# Substitutions in a minibinder against a DUF1801 protein

The target is a DUF1801 domain-containing protein from Alphaproteobacteria.

Target sequence: MPKHKTIDEYIRDCPDAVQPLLETLRAFIHETLPGAGEGMKYGAPIFYNANKVPVIYLFGGRDHVNFGFLKSAELCDPDGVLKGSGKPSKHLQVFPDRPIDQSVLINFVRQCDDMKP

Starting binder: MSDEEEEEIDRLFQKDMDRAVYYAEKLEALYAKTGDANSPEFKELQKEYEKYEALIEYYNYLRRQ

Predicted complex (target, then binder):
């Protein structure tokens, strides 16, 4: 199967219901994480902090987006809101028909800014 | 696709993403140490990485069905 070379290609291939949300979250990451980079890696959209650390992934599902944190062990999450049993990654689910809790996303995304190789 | 199938894909994706990252980081570390992408050790790690990347691409395919 052909791999997506760009995040634009990835988004166009996702279910229609989540395409606008993916664009919104992509823009949000760049607004919130100074000097952020992006690219396709591991079969998914990956976002890099200014230190070139891969910190965030997106996965477009049928009716939601998983907003993933690749280094979740380095995140402070005292209320345990991140989902997943895996290490080191965890995620939040974001839905196109519900409000985005920007304060939660901003908190975790800003924590990614200082992560180092 | 059913809600149960969607939840299973989410679980599998996260698990296999963690494995892909793990093997990619081992490949990067080995190459930084040796400069050699042709050793049997490097090739074995690359096969593991490619296995998990292929699983992730399969989940990308399934969510479109």
């Amino acid at each position: 199967m052909p791999k997506h070379k760009t995040i634009d290609e990835y988004i166009r291939d996702c279910p229609d219901a989540v395409q606008p949300l993916l664009e919104t979250l992509r823009a949000f990451i760049h607004e919130t994480l100074p000097g952020a980079g992006e690219g396709m890696k591991y079969g998914a959209p990956i976002f890099y902090n200014a230190n070139k650390v891969p910190v965030i992934y997106l996965f477009g599902g049928r009716d939601h987006v998983n907003f993933g944190f690749l280094k979740s062990a380095e995140l402070c999450d005292p209320d345990g809101v991140l989902k997943g049993s895996g290490k080191p990654s965890k995620h939040l689910q974001v839905f196109p028909d519900r409000p985005i809790d920007q304060s939660v996303l901003i908190n975790f995304v800003r924590q990614c800014d200082d992560m180092k190789p | 696709m059913s809600d149960e199938e969607e939840e299973e894909i989410d679980r599998l994706f996260q698990k296999d993403m963690d494995r892909a990252v793990y093997y990619a980081e081992k490949l990067e570390a080995l190459y930084a140490k040796t400069g050699d992408a042709n050793s049997p050790e490097f090739k074995e790690l690359q096969k593991e990485y490619e296995k998990y990347e292929a699983l992730i691409e399969y989940y990308n395919y399934l969510r479109r069905q």

All structures and binding outcomes here are computed predictions, not measurements.

## E57G/N60Y

The likely effect of E57G/N60Y is weaker binding. In the binder's second helix, N60 hydrogen-bonds to the backbone of target G43, whereas tyrosine reaches target H4, Y10, D13 and C14. Glycine at 57 removes only glancing contacts but may destabilize the helix. Either substitution could be responsible, and the starting design stays.

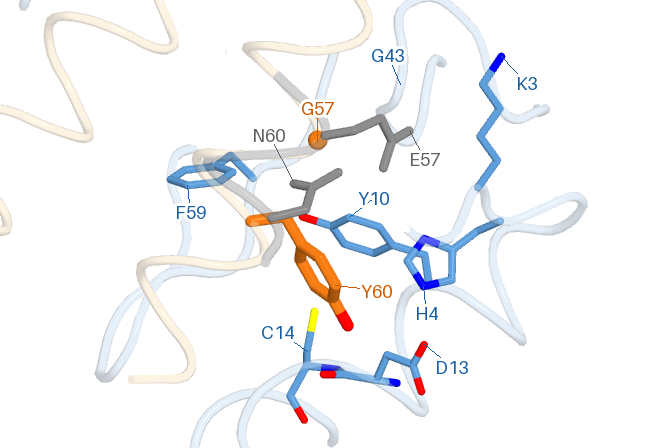
E57G/N60Y, with old side chains in gray, new ones in orange and target residues, including H4, Y10, D13 and G43, in blue. In every panel, a dashed line is a polar contact in that particular model; some don't hold up in repeat predictions, and the text doesn't count them.

## I9Y

I9Y produces weaker predicted binding and is dropped. Isoleucine in the first helix rests against target F59, which tyrosine only grazes. The larger ring probably fits this spot less well.

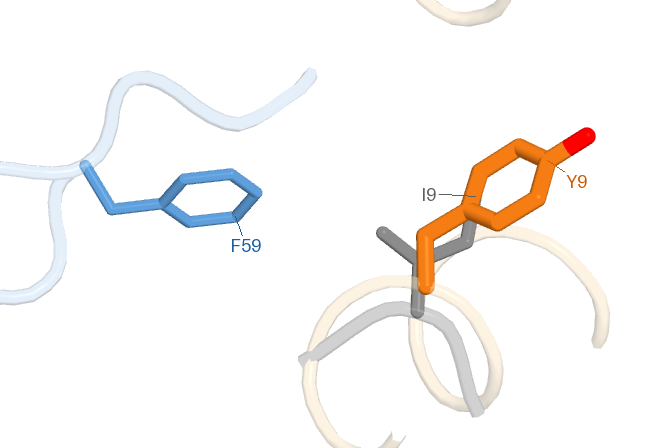
I9Y with target F59.

## E6Y

E6Y seems to help predicted binding. The first-helix glutamate hydrogen-bonds to the backbone of target R62 but lies close to the negative charge of target D63. Tyrosine lies against R62 and is neutral, so relief of repulsion is a plausible reason. This mutant becomes the running best.

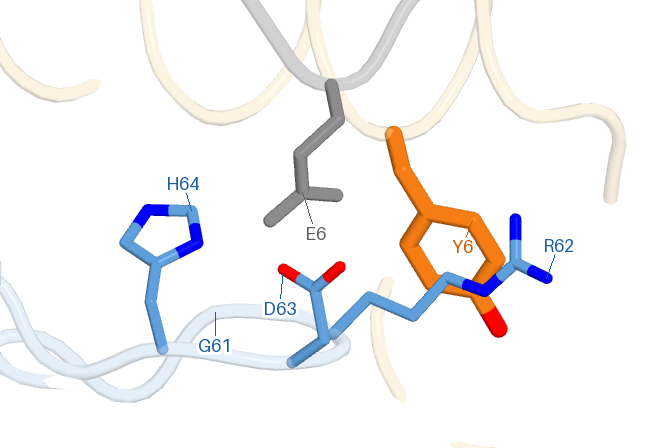
E6Y with target G61, R62, D63 and H64.

## D10N/Q14D

Applied to the running best, D10N/Q14D is predicted to strongly disfavor binding. In the first helix, position 10 loses its hydrogen bonds to target H64 and N66, and position 14 leaves target H91. The whole binder also shifts, so the cause is hard to assign. The pair is discarded.

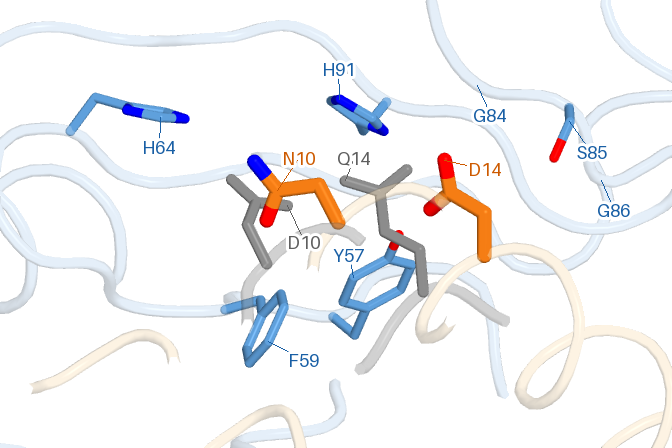
D10N/Q14D with target F59, H64, S85 and H91.

## R63S

The expected effect of R63S is much weaker binding, and it is set aside. Near the end of the second helix, arginine lies against target Y10 and P15 and hydrogen-bonds to Y10 and the G60 backbone. Serine only skims this area, apparently too short to replace those contacts.

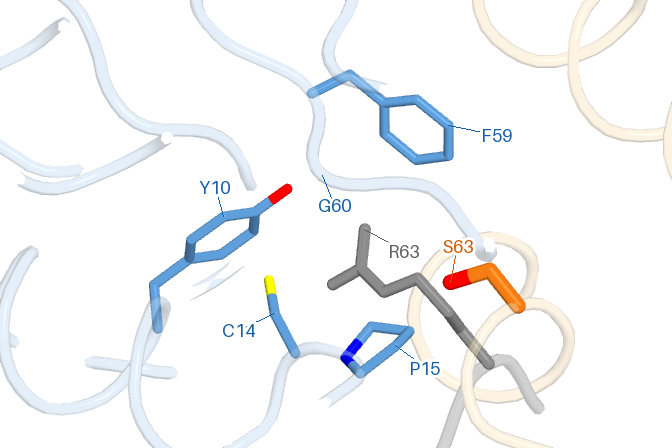
R63S with target Y10, P15 and G60.

## D18M

D18M yields weaker modelled binding and is not kept. The first-helix aspartate hydrogen-bonds to target S85 and S89. Methionine offers nonpolar contact with target L70, P88 and S89, which seems a poor exchange beside serine hydroxyls.

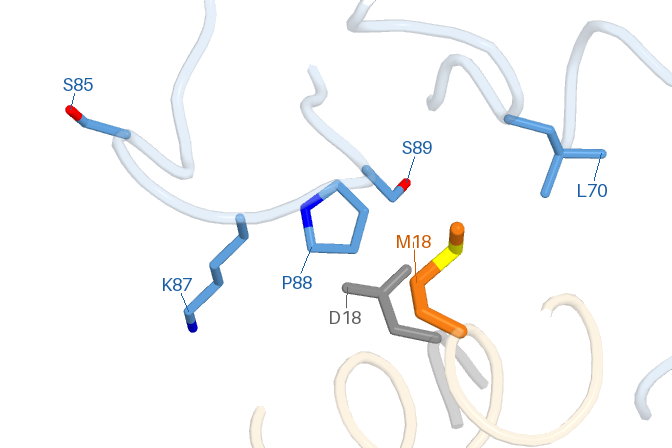
D18M with target L70, S85, P88 and S89.

## Q14D/D18M

Q14D/D18M appears to hurt predicted binding severely and is rejected. Binder D14 forms hydrogen bonds to target Y57 and H91, while position 18 again loses its serine partners. The pair fares worse than D18M alone, suggesting that Q14D adds a cost despite its new bonds.

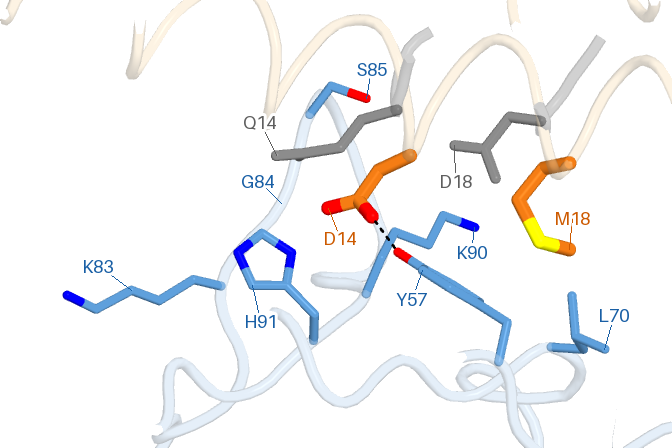
Q14D/D18M with target Y57, L70, K90 and H91.

## E57I

On the running best, E57I is computed to heavily disfavor binding, so glutamate stays. Isoleucine keeps the contact with target K3 and adds target M1 and G43. However, it removes a negative charge near that lysine, which may matter more than the added contact.

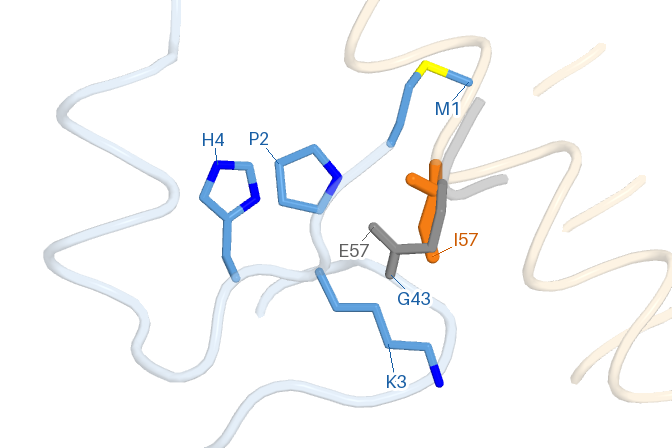
E57I with target M1, K3, H4 and G43.

## F13V/R63S

The predicted effect of F13V/R63S is stronger binding. Valine in the first helix keeps phenylalanine's contacts with target Y57 and F59 but gives up A44. Binder S63 now settles against target G61 and R62, and binder Y6 gains hydrogen bonds to that loop's backbone.

Since R63S alone is very unfavorable, F13V makes the difference here, perhaps because a smaller side chain lets the binder seat differently. Its effect without R63S is unknown. Both join E6Y in the running best.

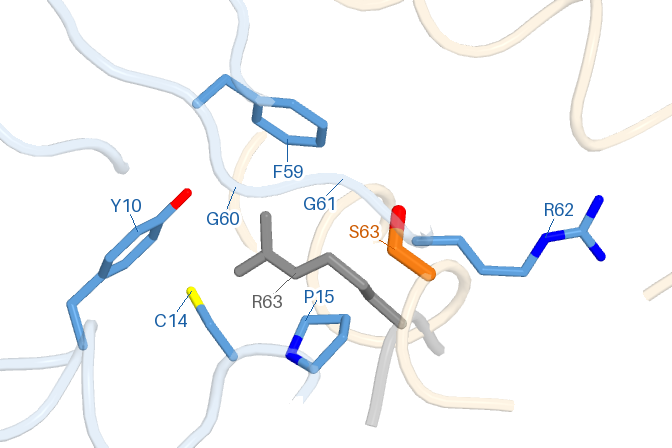
R63S with target Y10, P15, G61 and R62.

## N60Q

N60Q produces far weaker predicted binding and is dropped. Both amides touch target Y10 and F59 and hydrogen-bond to Y10, but the longer glutamine switches its backbone partner from target G60 to G43. Asparagine's shorter reach seems to suit this site.

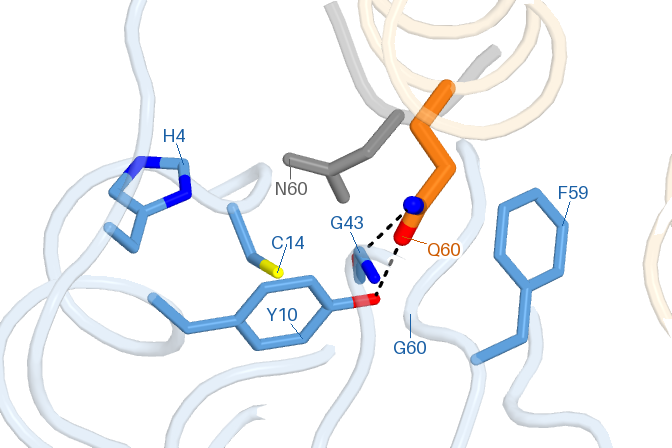
N60Q with target Y10, G43, F59 and G60.

## Y49E

In the predictions, Y49E seems to hurt binding greatly, so tyrosine stays. This second-helix residue lies against target Y42 and hydrogen-bonds to its backbone. Glutamate hardly reaches target K41 or Y42 and forms no salt bridge with the lysine, leaving little to offset the lost ring.

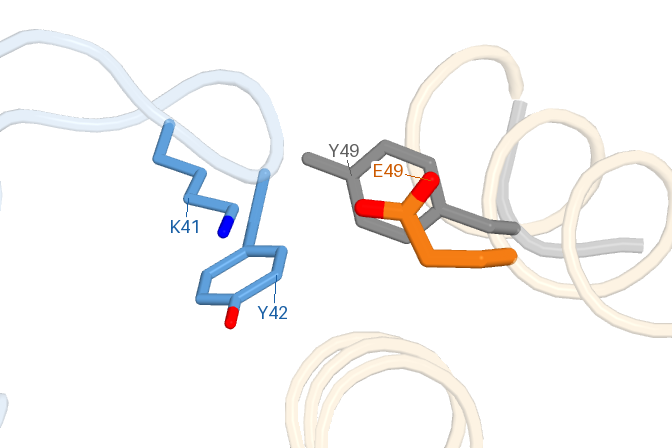
Y49E with target K41 and Y42.

## D10N

Applied to the running best, D10N is predicted to favor binding and is carried forward. Aspartate's hydrogen bonds to target H64, N66 and Q93 disappear, and asparagine only brushes H64, so the local contacts do not explain the gain. It may arise nearby, where binder Y6 gains a hydrogen bond to H64 and the backbone of binder M1 bonds to target R62.

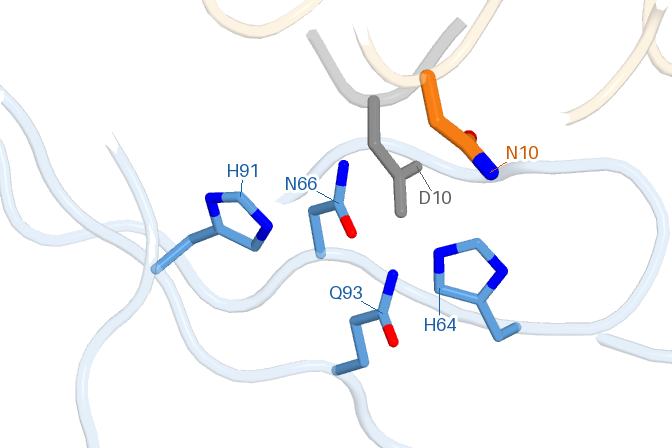
D10N with target H64, N66, H91 and Q93.

## S2Q/A24L

The expected effect of S2Q/A24L is weaker binding, and neither is kept. Position 2, in the binder's opening loop, grazes target R62 either way. Leucine at 24 in the first helix keeps target Y42 and adds K41, while binder Y6 loses some contact with target D63. Neither substitution is clearly to blame.

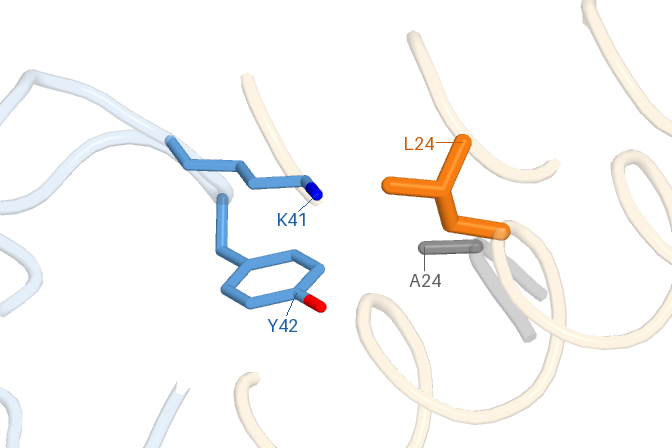
A24L with target K41 and Y42.

## Q14D/N60Q

Q14D/N60Q gives much weaker computed binding and is discarded. Aspartate at 14 bonds to target Y57 and H91 but loses glutamine's hold on target G84 and S89. Glutamine at 60 again gives up the target G60 backbone. Both losses may contribute.

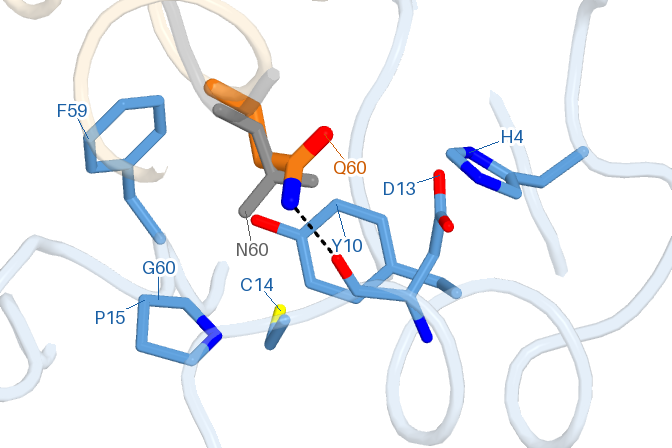
N60Q with target Y10, D13, C14, F59 and G60.

## E57I

On this running best, E57I seems to hurt predicted binding badly and is rejected. Glutamate now hydrogen-bonds to both the side chain and backbone of target H4. Isoleucine still touches target K3 and G43, but its side chain supplies neither hydrogen bonds nor charge, which probably explains the loss.

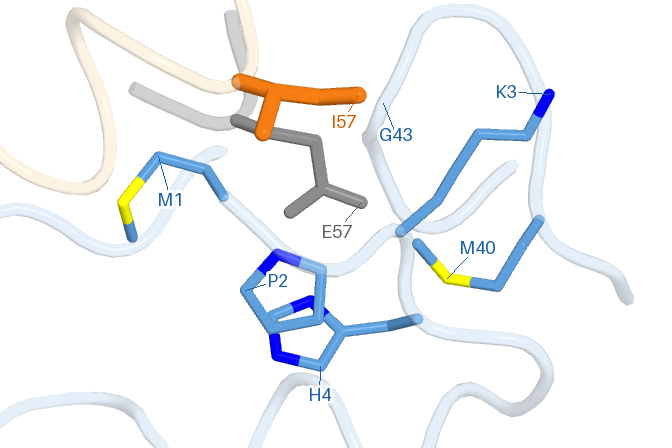
E57I with target K3, H4 and G43.

## Y59T

Added to the running best, Y59T is expected to sharply disfavor binding and is not retained. The second-helix tyrosine leans on target F59, whereas threonine makes no lasting target contact. Threonine is also a poor helix former, which could add to the cost.

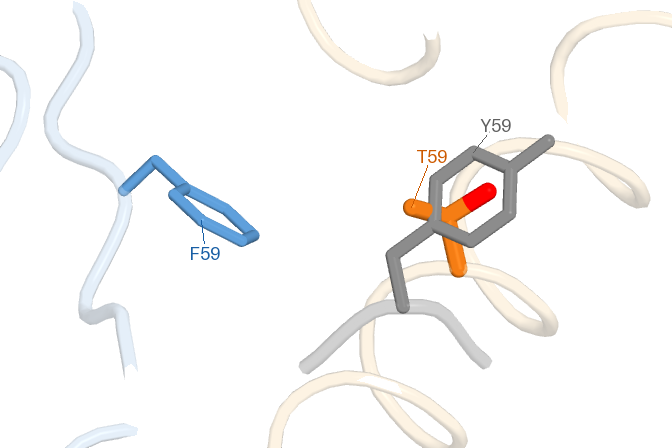
Y59T with target F59.

## M17V

The modelled effect of M17V is weaker binding, so methionine stays. From the first helix, its long, flexible side chain spans target Y42 and Y57. Valine keeps only Y57, apparently lacking the reach to cover both rings.

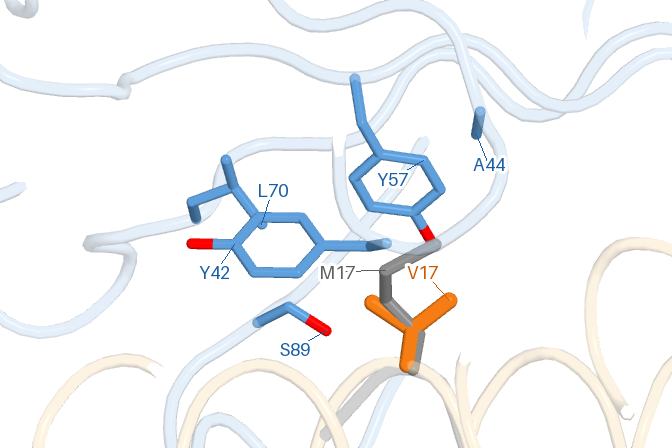
M17V with target Y42, Y57 and L70.

## D18M

On this running best, D18M produces far weaker predicted binding and is dropped. Methionine touches target P88 and S89 but forfeits the contact with K87 and the hydrogen bonds to S85 and S89. As before, this loop seems to prefer a polar partner.

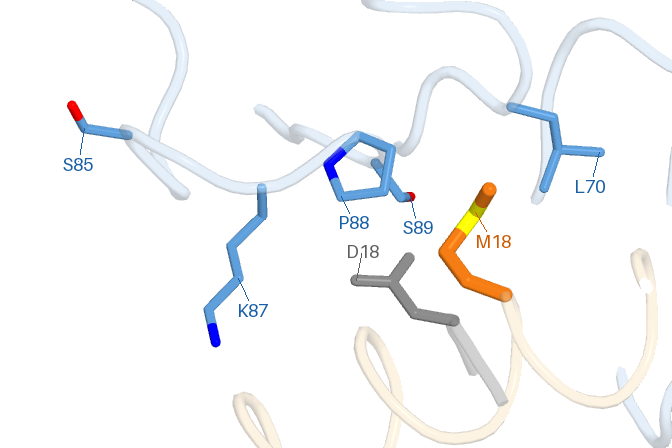
D18M with target S85, K87, P88 and S89.

## E6Y/D10N/F13V/R63S

The overall best design carries E6Y/D10N/F13V/R63S. Its predicted binding is far better than that of the starting design, and its interface is modelled with confidence.

Final binder: MSDEEYEEINRLVQKDMDRAVYYAEKLEALYAKTGDANSPEFKELQKEYEKYEALIEYYNYLSRQ

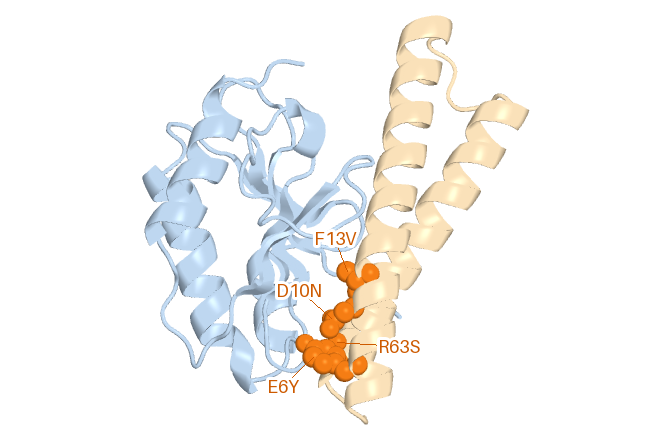
The final complex, with the target in pale blue, the binder in pale orange and the side chains that differ from the start as orange spheres.

## What the target wants from a binder

The predictions favor nonpolar cover for the target's aromatic residues. Target Y42 is met by the binder's aromatic Y49 and long M17, along with A20, V21 and A24. Target F59 is met by binder V13, I56 and Y59. At the target loop from G61 to H64, they favor neutral tyrosine over glutamate at binder position 6, and serine at 63 only alongside valine at 13.

Around this core, the favored polar side chains are specific. Binder Q14 bonds to target S89 and H91, binder D18 to target S85 and S89, binder E57 to target H4, and binder N60 to target Y10 and G60. Asparagine is preferred at 10 in the final background, even though it makes little contact.

The predictions argue against hydrophobic replacements at binder positions 18 and 57, shorter side chains at 17, 49 and 59, tyrosine at 9 and a longer side chain at 60. Aspartate at 14 is also suspect, though it appears only in pairs. New contacts alone do not ensure better predicted binding, so each substitution needs judging alongside the others in the design.